The target is an SMI1/KNR4 family protein from Streptomyces.

Target sequence: MKLFRKPRVYPEGPFWSVYARLVDEGFVDDRQSQGLTESAIEEISRDQGVLLVPQYADFLRCMGAGSGRTLIGETIFHPAVLGIRANAEAMCAEFGIDCDFRDALFVASHQGYIYYYVDLRDGGVHCLTEDSVGAVRVADSFSAFLYDFVKSA

Starting binder: GEEELERLVRKYVAEGELEDPRAIRRYVRKQVERHPRSLEEGEEYVEEVKRVVEKVIADTEDEDLRVVLKMLLKDLIELVRKEARKKVA

Predicted complex (target, then binder):
Amino acid sequence: MKLFRKPRVYPEGPFWSVYARLVDEGFVDDRQSQGLTESAIEEISRDQGVLLVPQYADFLRCMGAGSGRTLIGETIFHPAVLGIRANAEAMCAEFGIDCDFRDALFVASHQGYIYYYVDLRDGGVHCLTEDSVGAVRVADSFSAFLYDFVKSA
Amino acid sequence: GEEELERLVRKYVAEGELEDPRAIRRYVRKQVERHPRSLEEGEEYVEEVKRVVEKVIADTEDEDLRVVLKMLLKDLIELVRKEARKKVA
């Protein structure tokens, strides 16, 4: 016997709009989403050394600890996302990639050789690989990036 | 050889840190840099990498880990082929 619960009413905001679409389209099961505590979110902020953009903080509160099989194998969830910035910097040092990350918030990586960060100055998301000369802008916001990332996975 | 690659892959699985396989990727890159001289020799190493990783996949019961290992295998194959093409160019 299934529980007779109303559909979840989501808060307003760019992340929640994307999240609702992902749920409606079947890419995310809302019942399997596990959010982070404020303490864990603060841990991520300290690890990165920057304030978190609101859209990314909303992602962390909603599904930052995982959501079923969504994005398994990608480094985007706590605790695996801890150290992502240091790993990206280490990759750049190893391959001689000259990037300035003072205004970067690293949010995801693929298999340790592709990294994604939000440019804190304009909110755009950039992709950096071990083969890069420099980062390439791939989305206009974290929420736009997330929509594409989940659907391409 | 195969024994060292297998050790690295099994260590990655055992430690539960599937998010950053850089040690494995670095090892594979070095093997291609040191040994294959042709695209055919590159494909021979692809088969070796497949054999090793598929052996570990077969020993892995956790379905999520099996998915991650398949992603790793795909990415390692692409790396071997890319590096082999660089050497013959």

None of these binders has been made or tested, so every structure and every effect on binding is a prediction.

## Variant 1: K82R

Lys82, on the binder's fourth helix, forms a salt bridge with Asp131 in a target loop. K82R is predicted to leave the interaction undisturbed. Arginine keeps that bridge and adds one to the target's Glu130, while binder Leu18 picks up target Pro79. The extra contacts bring no clear benefit, so either positive side chain seems adequate here. The starting binder remains the parent sequence.

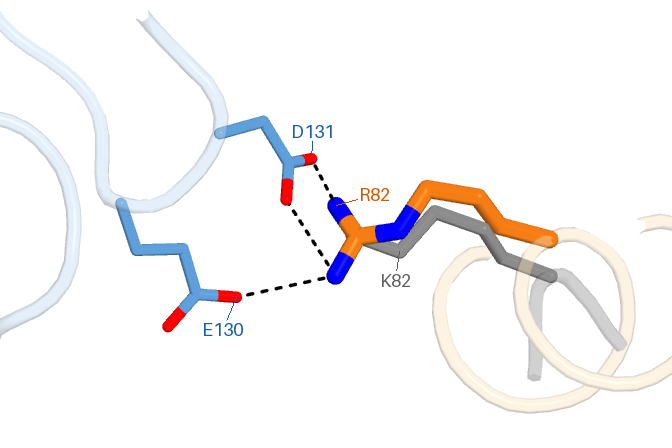
K82R beside target Glu130 and Asp131, with the old side chain in gray, the new one in orange and target residues in blue. Dashes in these pictures mark polar contacts in a single prediction; the text counts only contacts that most of the models share.

## Variant 2: R25K

Arg25, on the binder's second helix, lies against target Tyr113 and forms a salt bridge with Glu130. R25K is expected to weaken binding sharply, and the variant cannot be placed reliably on the target. Lysine keeps the charge, so charge alone is apparently not enough. Arginine's longer reach and flat guanidinium group probably let it engage an aromatic ring and a carboxylate at once.

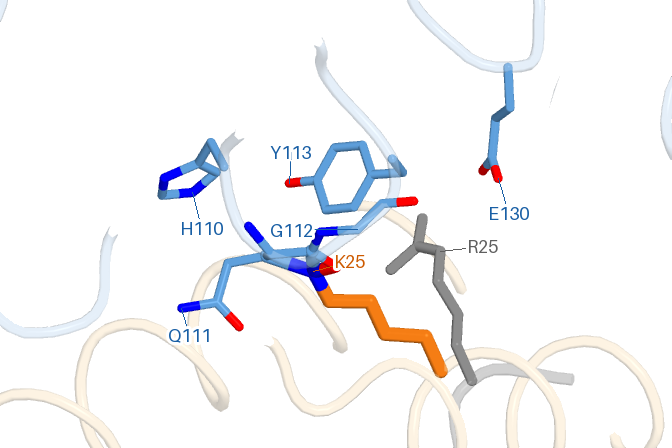
R25K with target His110, Gln111, Gly112, Tyr113 and Glu130.

## Variant 3: E63Q

Glu63, on the binder's fourth helix, only grazes Arg69 in a target loop. With E63Q, the binder is predicted to bind about as strongly as the parent sequence. Glutamine grazes Arg69 in the same way, which suggests that the negative charge contributes little in this arrangement. The mutation is not kept.

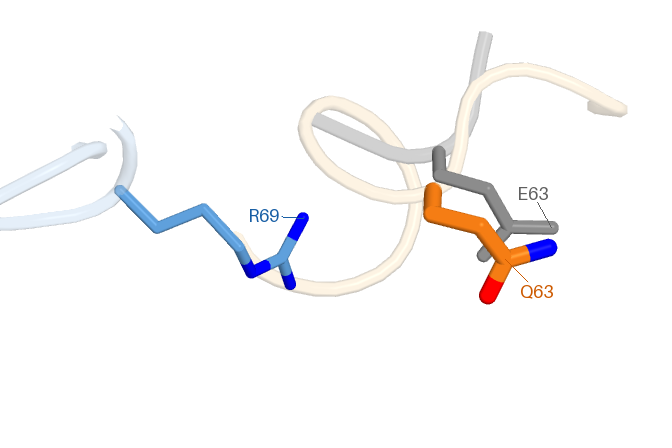
E63Q near target Arg69.

## Variant 4: P21R/R26Q

On the binder's second helix, Pro21 rests against target Gln111, and Arg26 forms a salt bridge with target Glu94. The modelled complex with P21R/R26Q is likely looser than with the parent sequence.

Arg21 keeps the Gln111 contact and adds a hydrogen bond to it, while Gln26 holds Glu94 through a neutral hydrogen bond. Binder Leu18, Val68 and Asp75 also gain contacts with target Asn87, Gly73 and Gln111, respectively. Giving up the charge pair may cost more than all this repays, though neither mutation is tried alone.

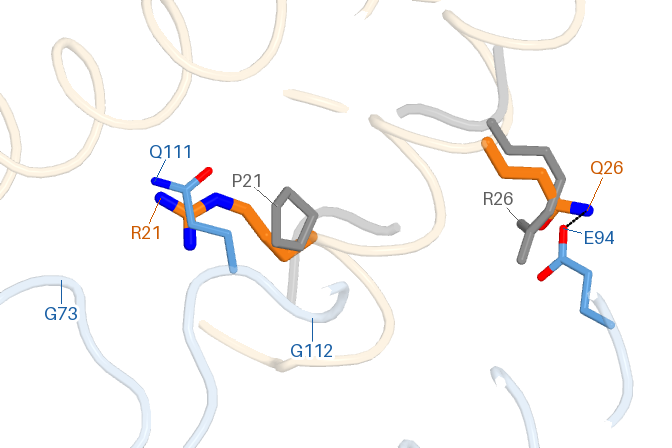
P21R/R26Q with target Gly73, Glu94, Gln111 and Gly112.

## Variant 5: R25V/R29H

Binder Arg25 and Arg29 sit a helical turn apart and both pair with target Glu130, with Arg25 touching Tyr113 and Arg29 touching Phe95. Carrying R25V/R29H, the binder is predicted to attach far less firmly. No dependable binding geometry emerges. Valine is short and uncharged, and histidine is mostly neutral, so both salt bridges are presumably lost. Given R25K, the change at 25 could be enough to explain this.

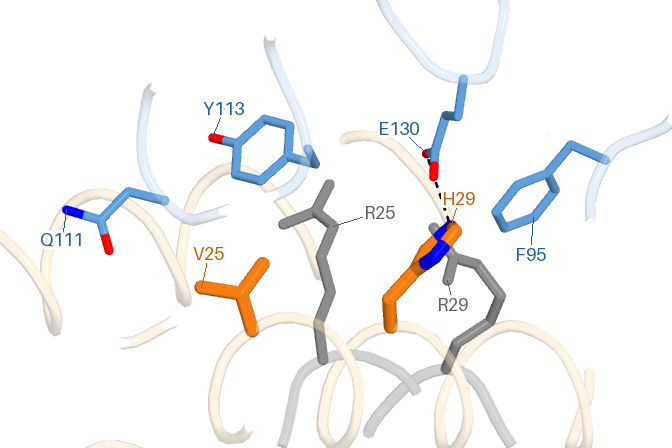
R25V/R29H with target Phe95, Gln111, Tyr113 and Glu130.

## Variant 6: R26K/R29Y

Binder Arg26 pairs with target Glu94, while Arg29 spans target Phe95 and Glu130. R26K/R29Y is predicted to undermine the interaction. Lys26 preserves the Glu94 bridge, but Tyr29 makes no consistent contact with the target. A new touch between binder Val68 and target Gly73 does not compensate. The lost contacts point toward position 29, although the lysine may share the cost.

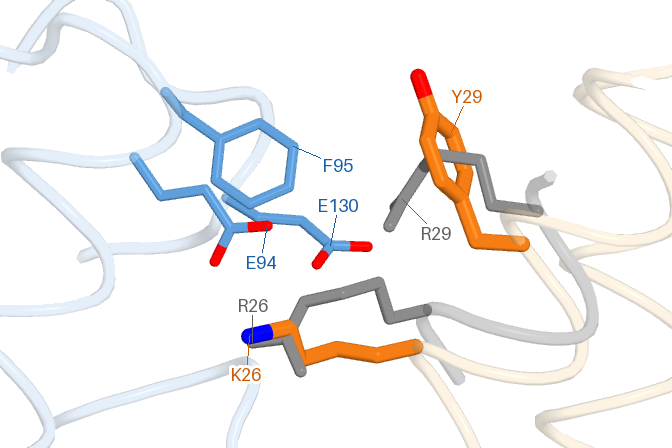
R26K/R29Y with target Glu94, Phe95 and Glu130.

## Variant 7: L18Y/D75L

Binder Leu18, on the second helix, has no stable target contact at this stage. Binder Asp75, on the fourth, nestles against His110 and Tyr113 in the target's strands and hydrogen bonds to both. L18Y/D75L is expected to weaken binding greatly, and the position of the binder becomes uncertain. Leucine cannot make those hydrogen bonds and may leave polar groups buried without partners. The bulkier tyrosine at 18 could also interfere.

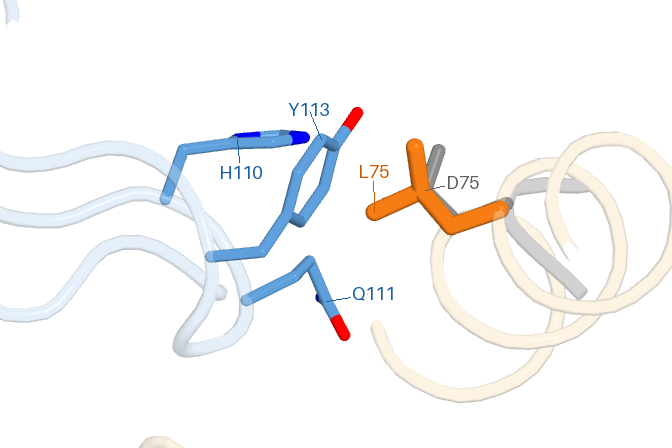
D75L with target His110, Gln111 and Tyr113.

## Variant 8: R22N/E63Y

Binder Arg22, on the second helix, hydrogen bonds to the backbone of target Asn87 and touches Gly112, while binder Glu63 brushes Arg69. The R22N/E63Y binder is predicted to bind more weakly than the parent sequence.

The shorter Asn22 bonds to the Gly112 backbone instead, and Tyr63 settles against Arg69. Binder Arg25 also loses some close contact with Glu130. Losing the link to Asn87 is a plausible cause, but its effect cannot be separated from the tyrosine's.

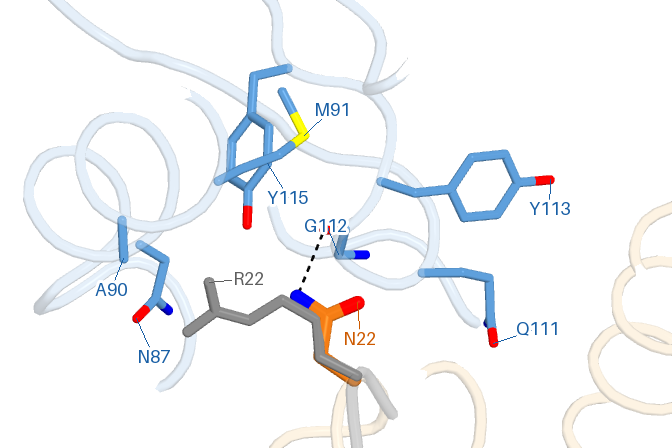
R22N with target Asn87, Ala90, Met91, Gln111, Gly112, Tyr113 and Tyr115.

## Variant 9: R29M/V68N

Binder Arg29 contacts target Phe95 and Glu130, and Val68, on the fourth helix, just skims target Gly73 and Gln111. The computed complex with R29M/V68N is likely much looser than with the parent sequence, and it has no well-defined arrangement. Methionine could supply a nonpolar surface for Phe95 but no charge for Glu130. That fits the result with tyrosine at 29, though Asn68 may contribute too.

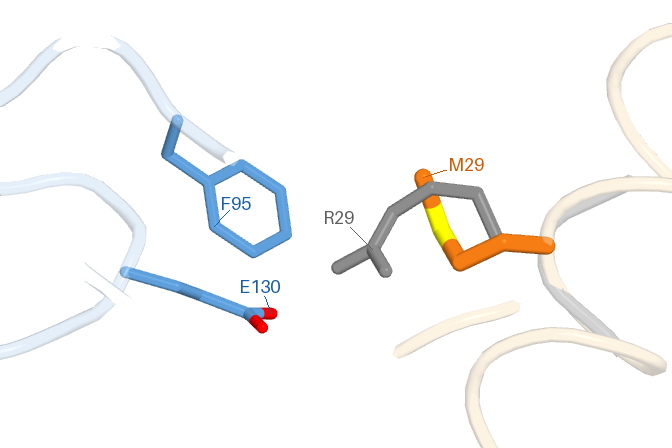
R29M, laid onto the earlier design's pose, with target Phe95 and Glu130.

## Variant 10: L79Y

Leu79, on the binder's fourth helix, makes only marginal contact with target Glu130. Carrying L79Y, the binder is expected to attach less firmly. Tyrosine engages Glu130 no better, while binder Arg29 gains a bridge to Glu94 and Val68 a contact with Gly73. These contacts do not explain the decline, and the parent sequence is still the starting binder.

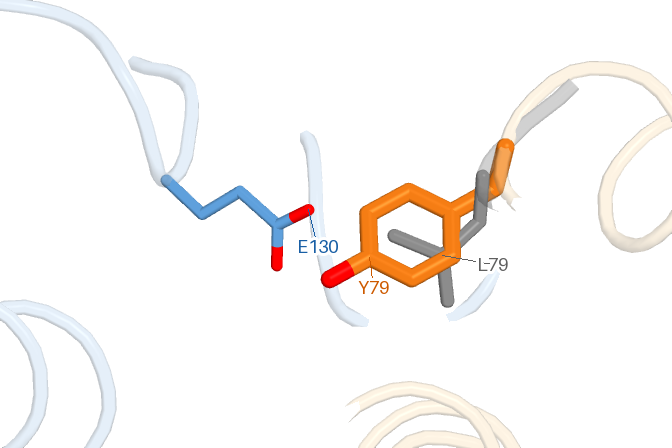
L79Y near target Glu130.

## Variant 11: P21L/R22H

Binder Pro21 touches target Gln111, and its neighbor Arg22 reaches Gly112 and the Asn87 backbone. With P21L/R22H, the modelled interaction is essentially undisturbed. Leu21 stays against Gln111, His22 hydrogen bonds to the Gly112 backbone, and binder Leu18 now meets Asn87. Both mutations could be neutral, or one could offset the other. The pair is not carried forward.

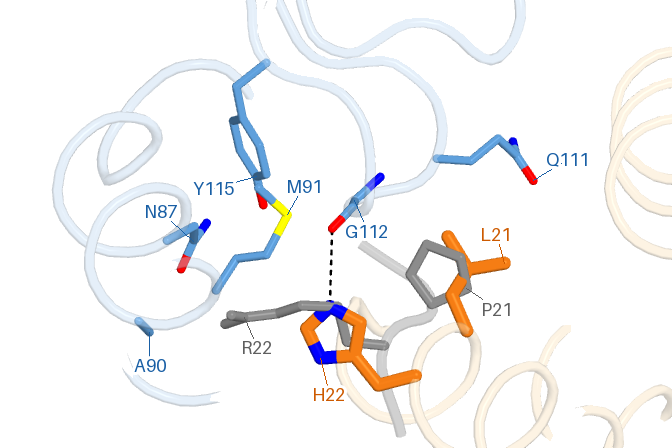
P21L/R22H with target Asn87, Ala90, Met91, Gln111, Gly112 and Tyr115.

## Variant 12: R25E

This mutation reverses the charge of binder Arg25, the partner of target Tyr113 and Glu130. R25E is expected to weaken binding severely, and no credible docked structure results. Glutamate would face another negative charge at Glu130. Together with the lysine and valine variants, this suggests that the site needs both arginine's charge and its shape.

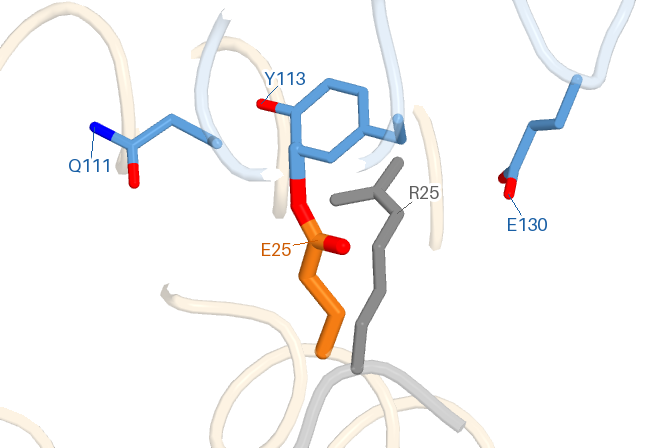
R25E with target Gln111, Tyr113 and Glu130.

## Variant 13: P21L

Here binder Pro21, which leans on target Gln111, is changed alone. The P21L binder is predicted to bind more strongly than the parent sequence, and it becomes the new parent.

Leucine keeps the Gln111 contact, and the gains appear about a turn away, where binder Leu18 now sits against target Thr75, Ile84 and Asn87. Replacing the rigid proline may let this end of the helix settle closer, with leucine adding nonpolar surface. The result also implies that R22H cancels this benefit in variant 11, consistent with the lost Asn87 hydrogen bond in variant 8.

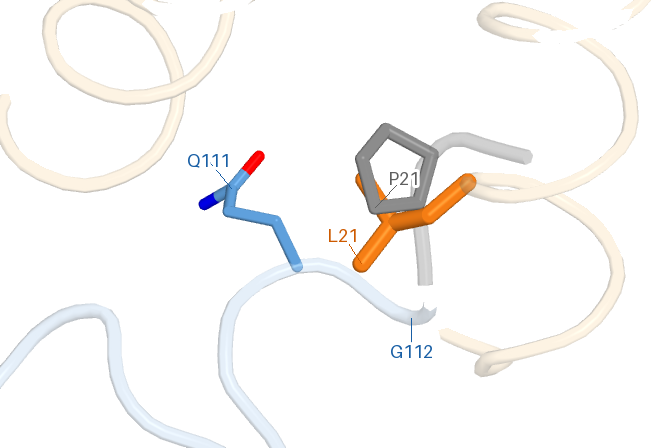
P21L with target Gln111 and Gly112.

## Variant 14: R29E/D75T

In the new parent sequence, Arg29 still contacts target Phe95 and Glu130, and Asp75 hydrogen bonds to target His110 and Tyr113. The complex with R29E/D75T is predicted to be far looser, with no trustworthy placement of the binder. Glu29 would repel Glu130, and threonine, although polar, lacks the carboxylate that can accept hydrogen bonds from two partners. Either change could be responsible.

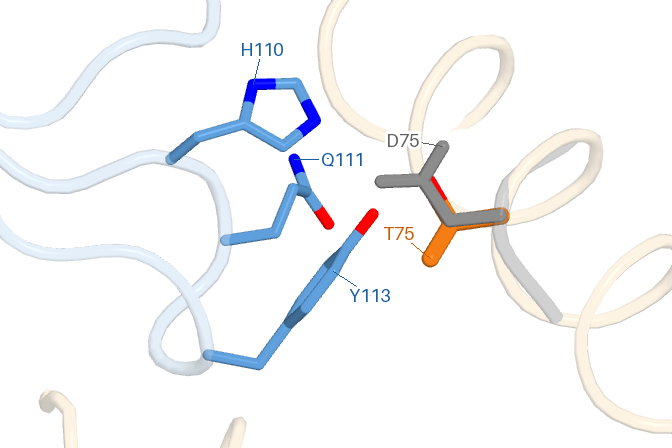
D75T, laid onto the earlier design's pose, with target His110, Gln111 and Tyr113.

## Variant 15: L18F/R25K

Binder Leu18 now fits among target Thr75, Ile84, Asn87 and Ser109, and Arg25 still holds Tyr113 and Glu130. Carrying L18F/R25K, the binder is expected to attach much less firmly. Its orientation on the target is unresolved. Phenylalanine might crowd the leucine's niche, but R25K alone is already very damaging in the starting binder, so this says little about position 18.

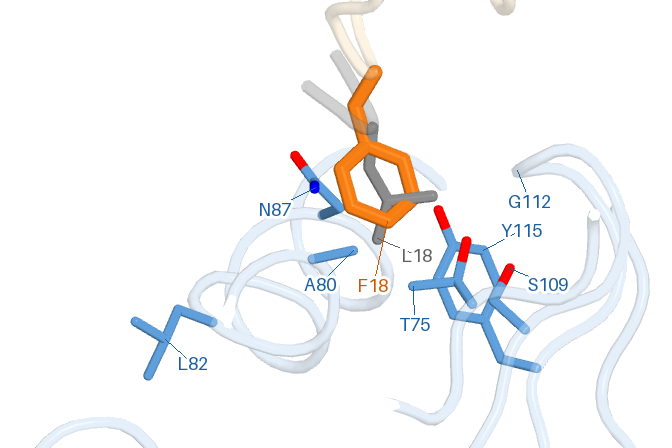
L18F with target Thr75, Ala80, Leu82, Asn87, Ser109, Gly112 and Tyr115.

## Variant 16: V68S/L72P

On the binder's fourth helix, Val68 now rests on target Gly73, and Leu72 only just reaches target Gln111. V68S/L72P is predicted to reinforce the interaction, and both mutations are kept.

Ser68 contacts target Ile72, which binder Val67 lets go of, and Pro72 sits against Gln111. Binder Glu63 gains a salt bridge to Arg69, and Met71 adds contacts with target Glu74 and His110. Proline usually strains a helix, but here a slight bend, together with smaller side chains, may let the helix lie closer to the target's loops. Neither mutation can be credited alone.

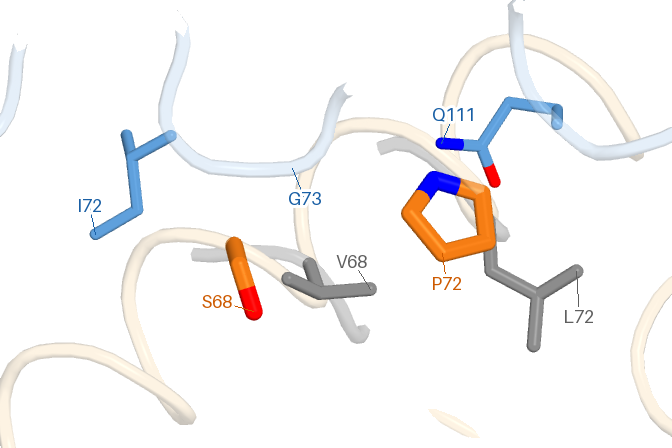
V68S/L72P with target Ile72, Gly73 and Gln111.

## What the predictions favor

The best design carries P21L/V68S/L72P. It is predicted to bind far better than the starting binder, with a confidently modelled interface.

Final binder: GEEELERLVRKYVAEGELEDLRAIRRYVRKQVERHPRSLEEGEEYVEEVKRVVEKVIADTEDEDLRVSLKMPLKDLIELVRKEARKKVA

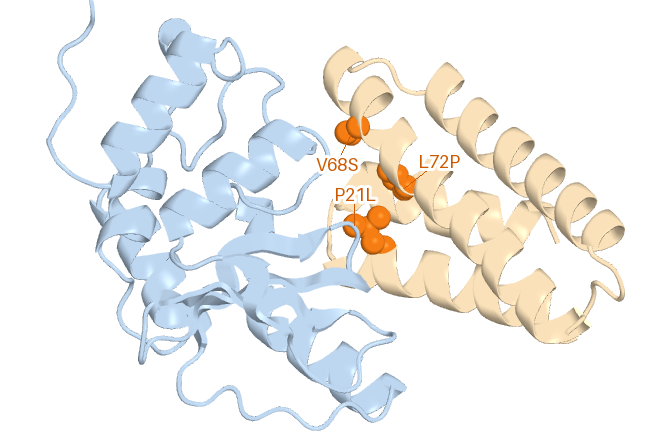
The final complex, with the target in pale blue, the binder in pale orange and side chains that differ from the start as orange spheres.

On the binder's second helix, the predictions favor positive side chains facing the target's acidic residues. The clearest requirement is arginine at 25, against Tyr113 and Glu130, where even lysine fares badly. Arg29 serves Phe95 and Glu130, Arg26 pairs with Glu94, and Arg22 reaches Asn87, Gly112 and, in the final design, Glu94. These three look worth keeping, though they are only ever changed alongside other residues. Leucine is favored over proline at 21, beside target Gln111, and Leu18 supplies nonpolar contact around target Thr75 and Ile84.

On the fourth helix, the predictions favor keeping Asp75 as a hydrogen bond acceptor for target His110 and Tyr113. The compact Ser68 and Pro72 are favored as a pair, with Met71 lying along the target's surface between them. At the edges, binder Glu63 and Asp64 pair with target Arg69, and either lysine or arginine at 82 suits target Asp131.

The changes to avoid are replacing binder Arg25, removing or reversing the positive charges facing target Glu130, giving up the carboxylate at binder position 75, and putting tyrosine at 79. Extra contacts alone do not ensure stronger predicted binding, and both improvements leave the central salt bridges and hydrogen bonds in place.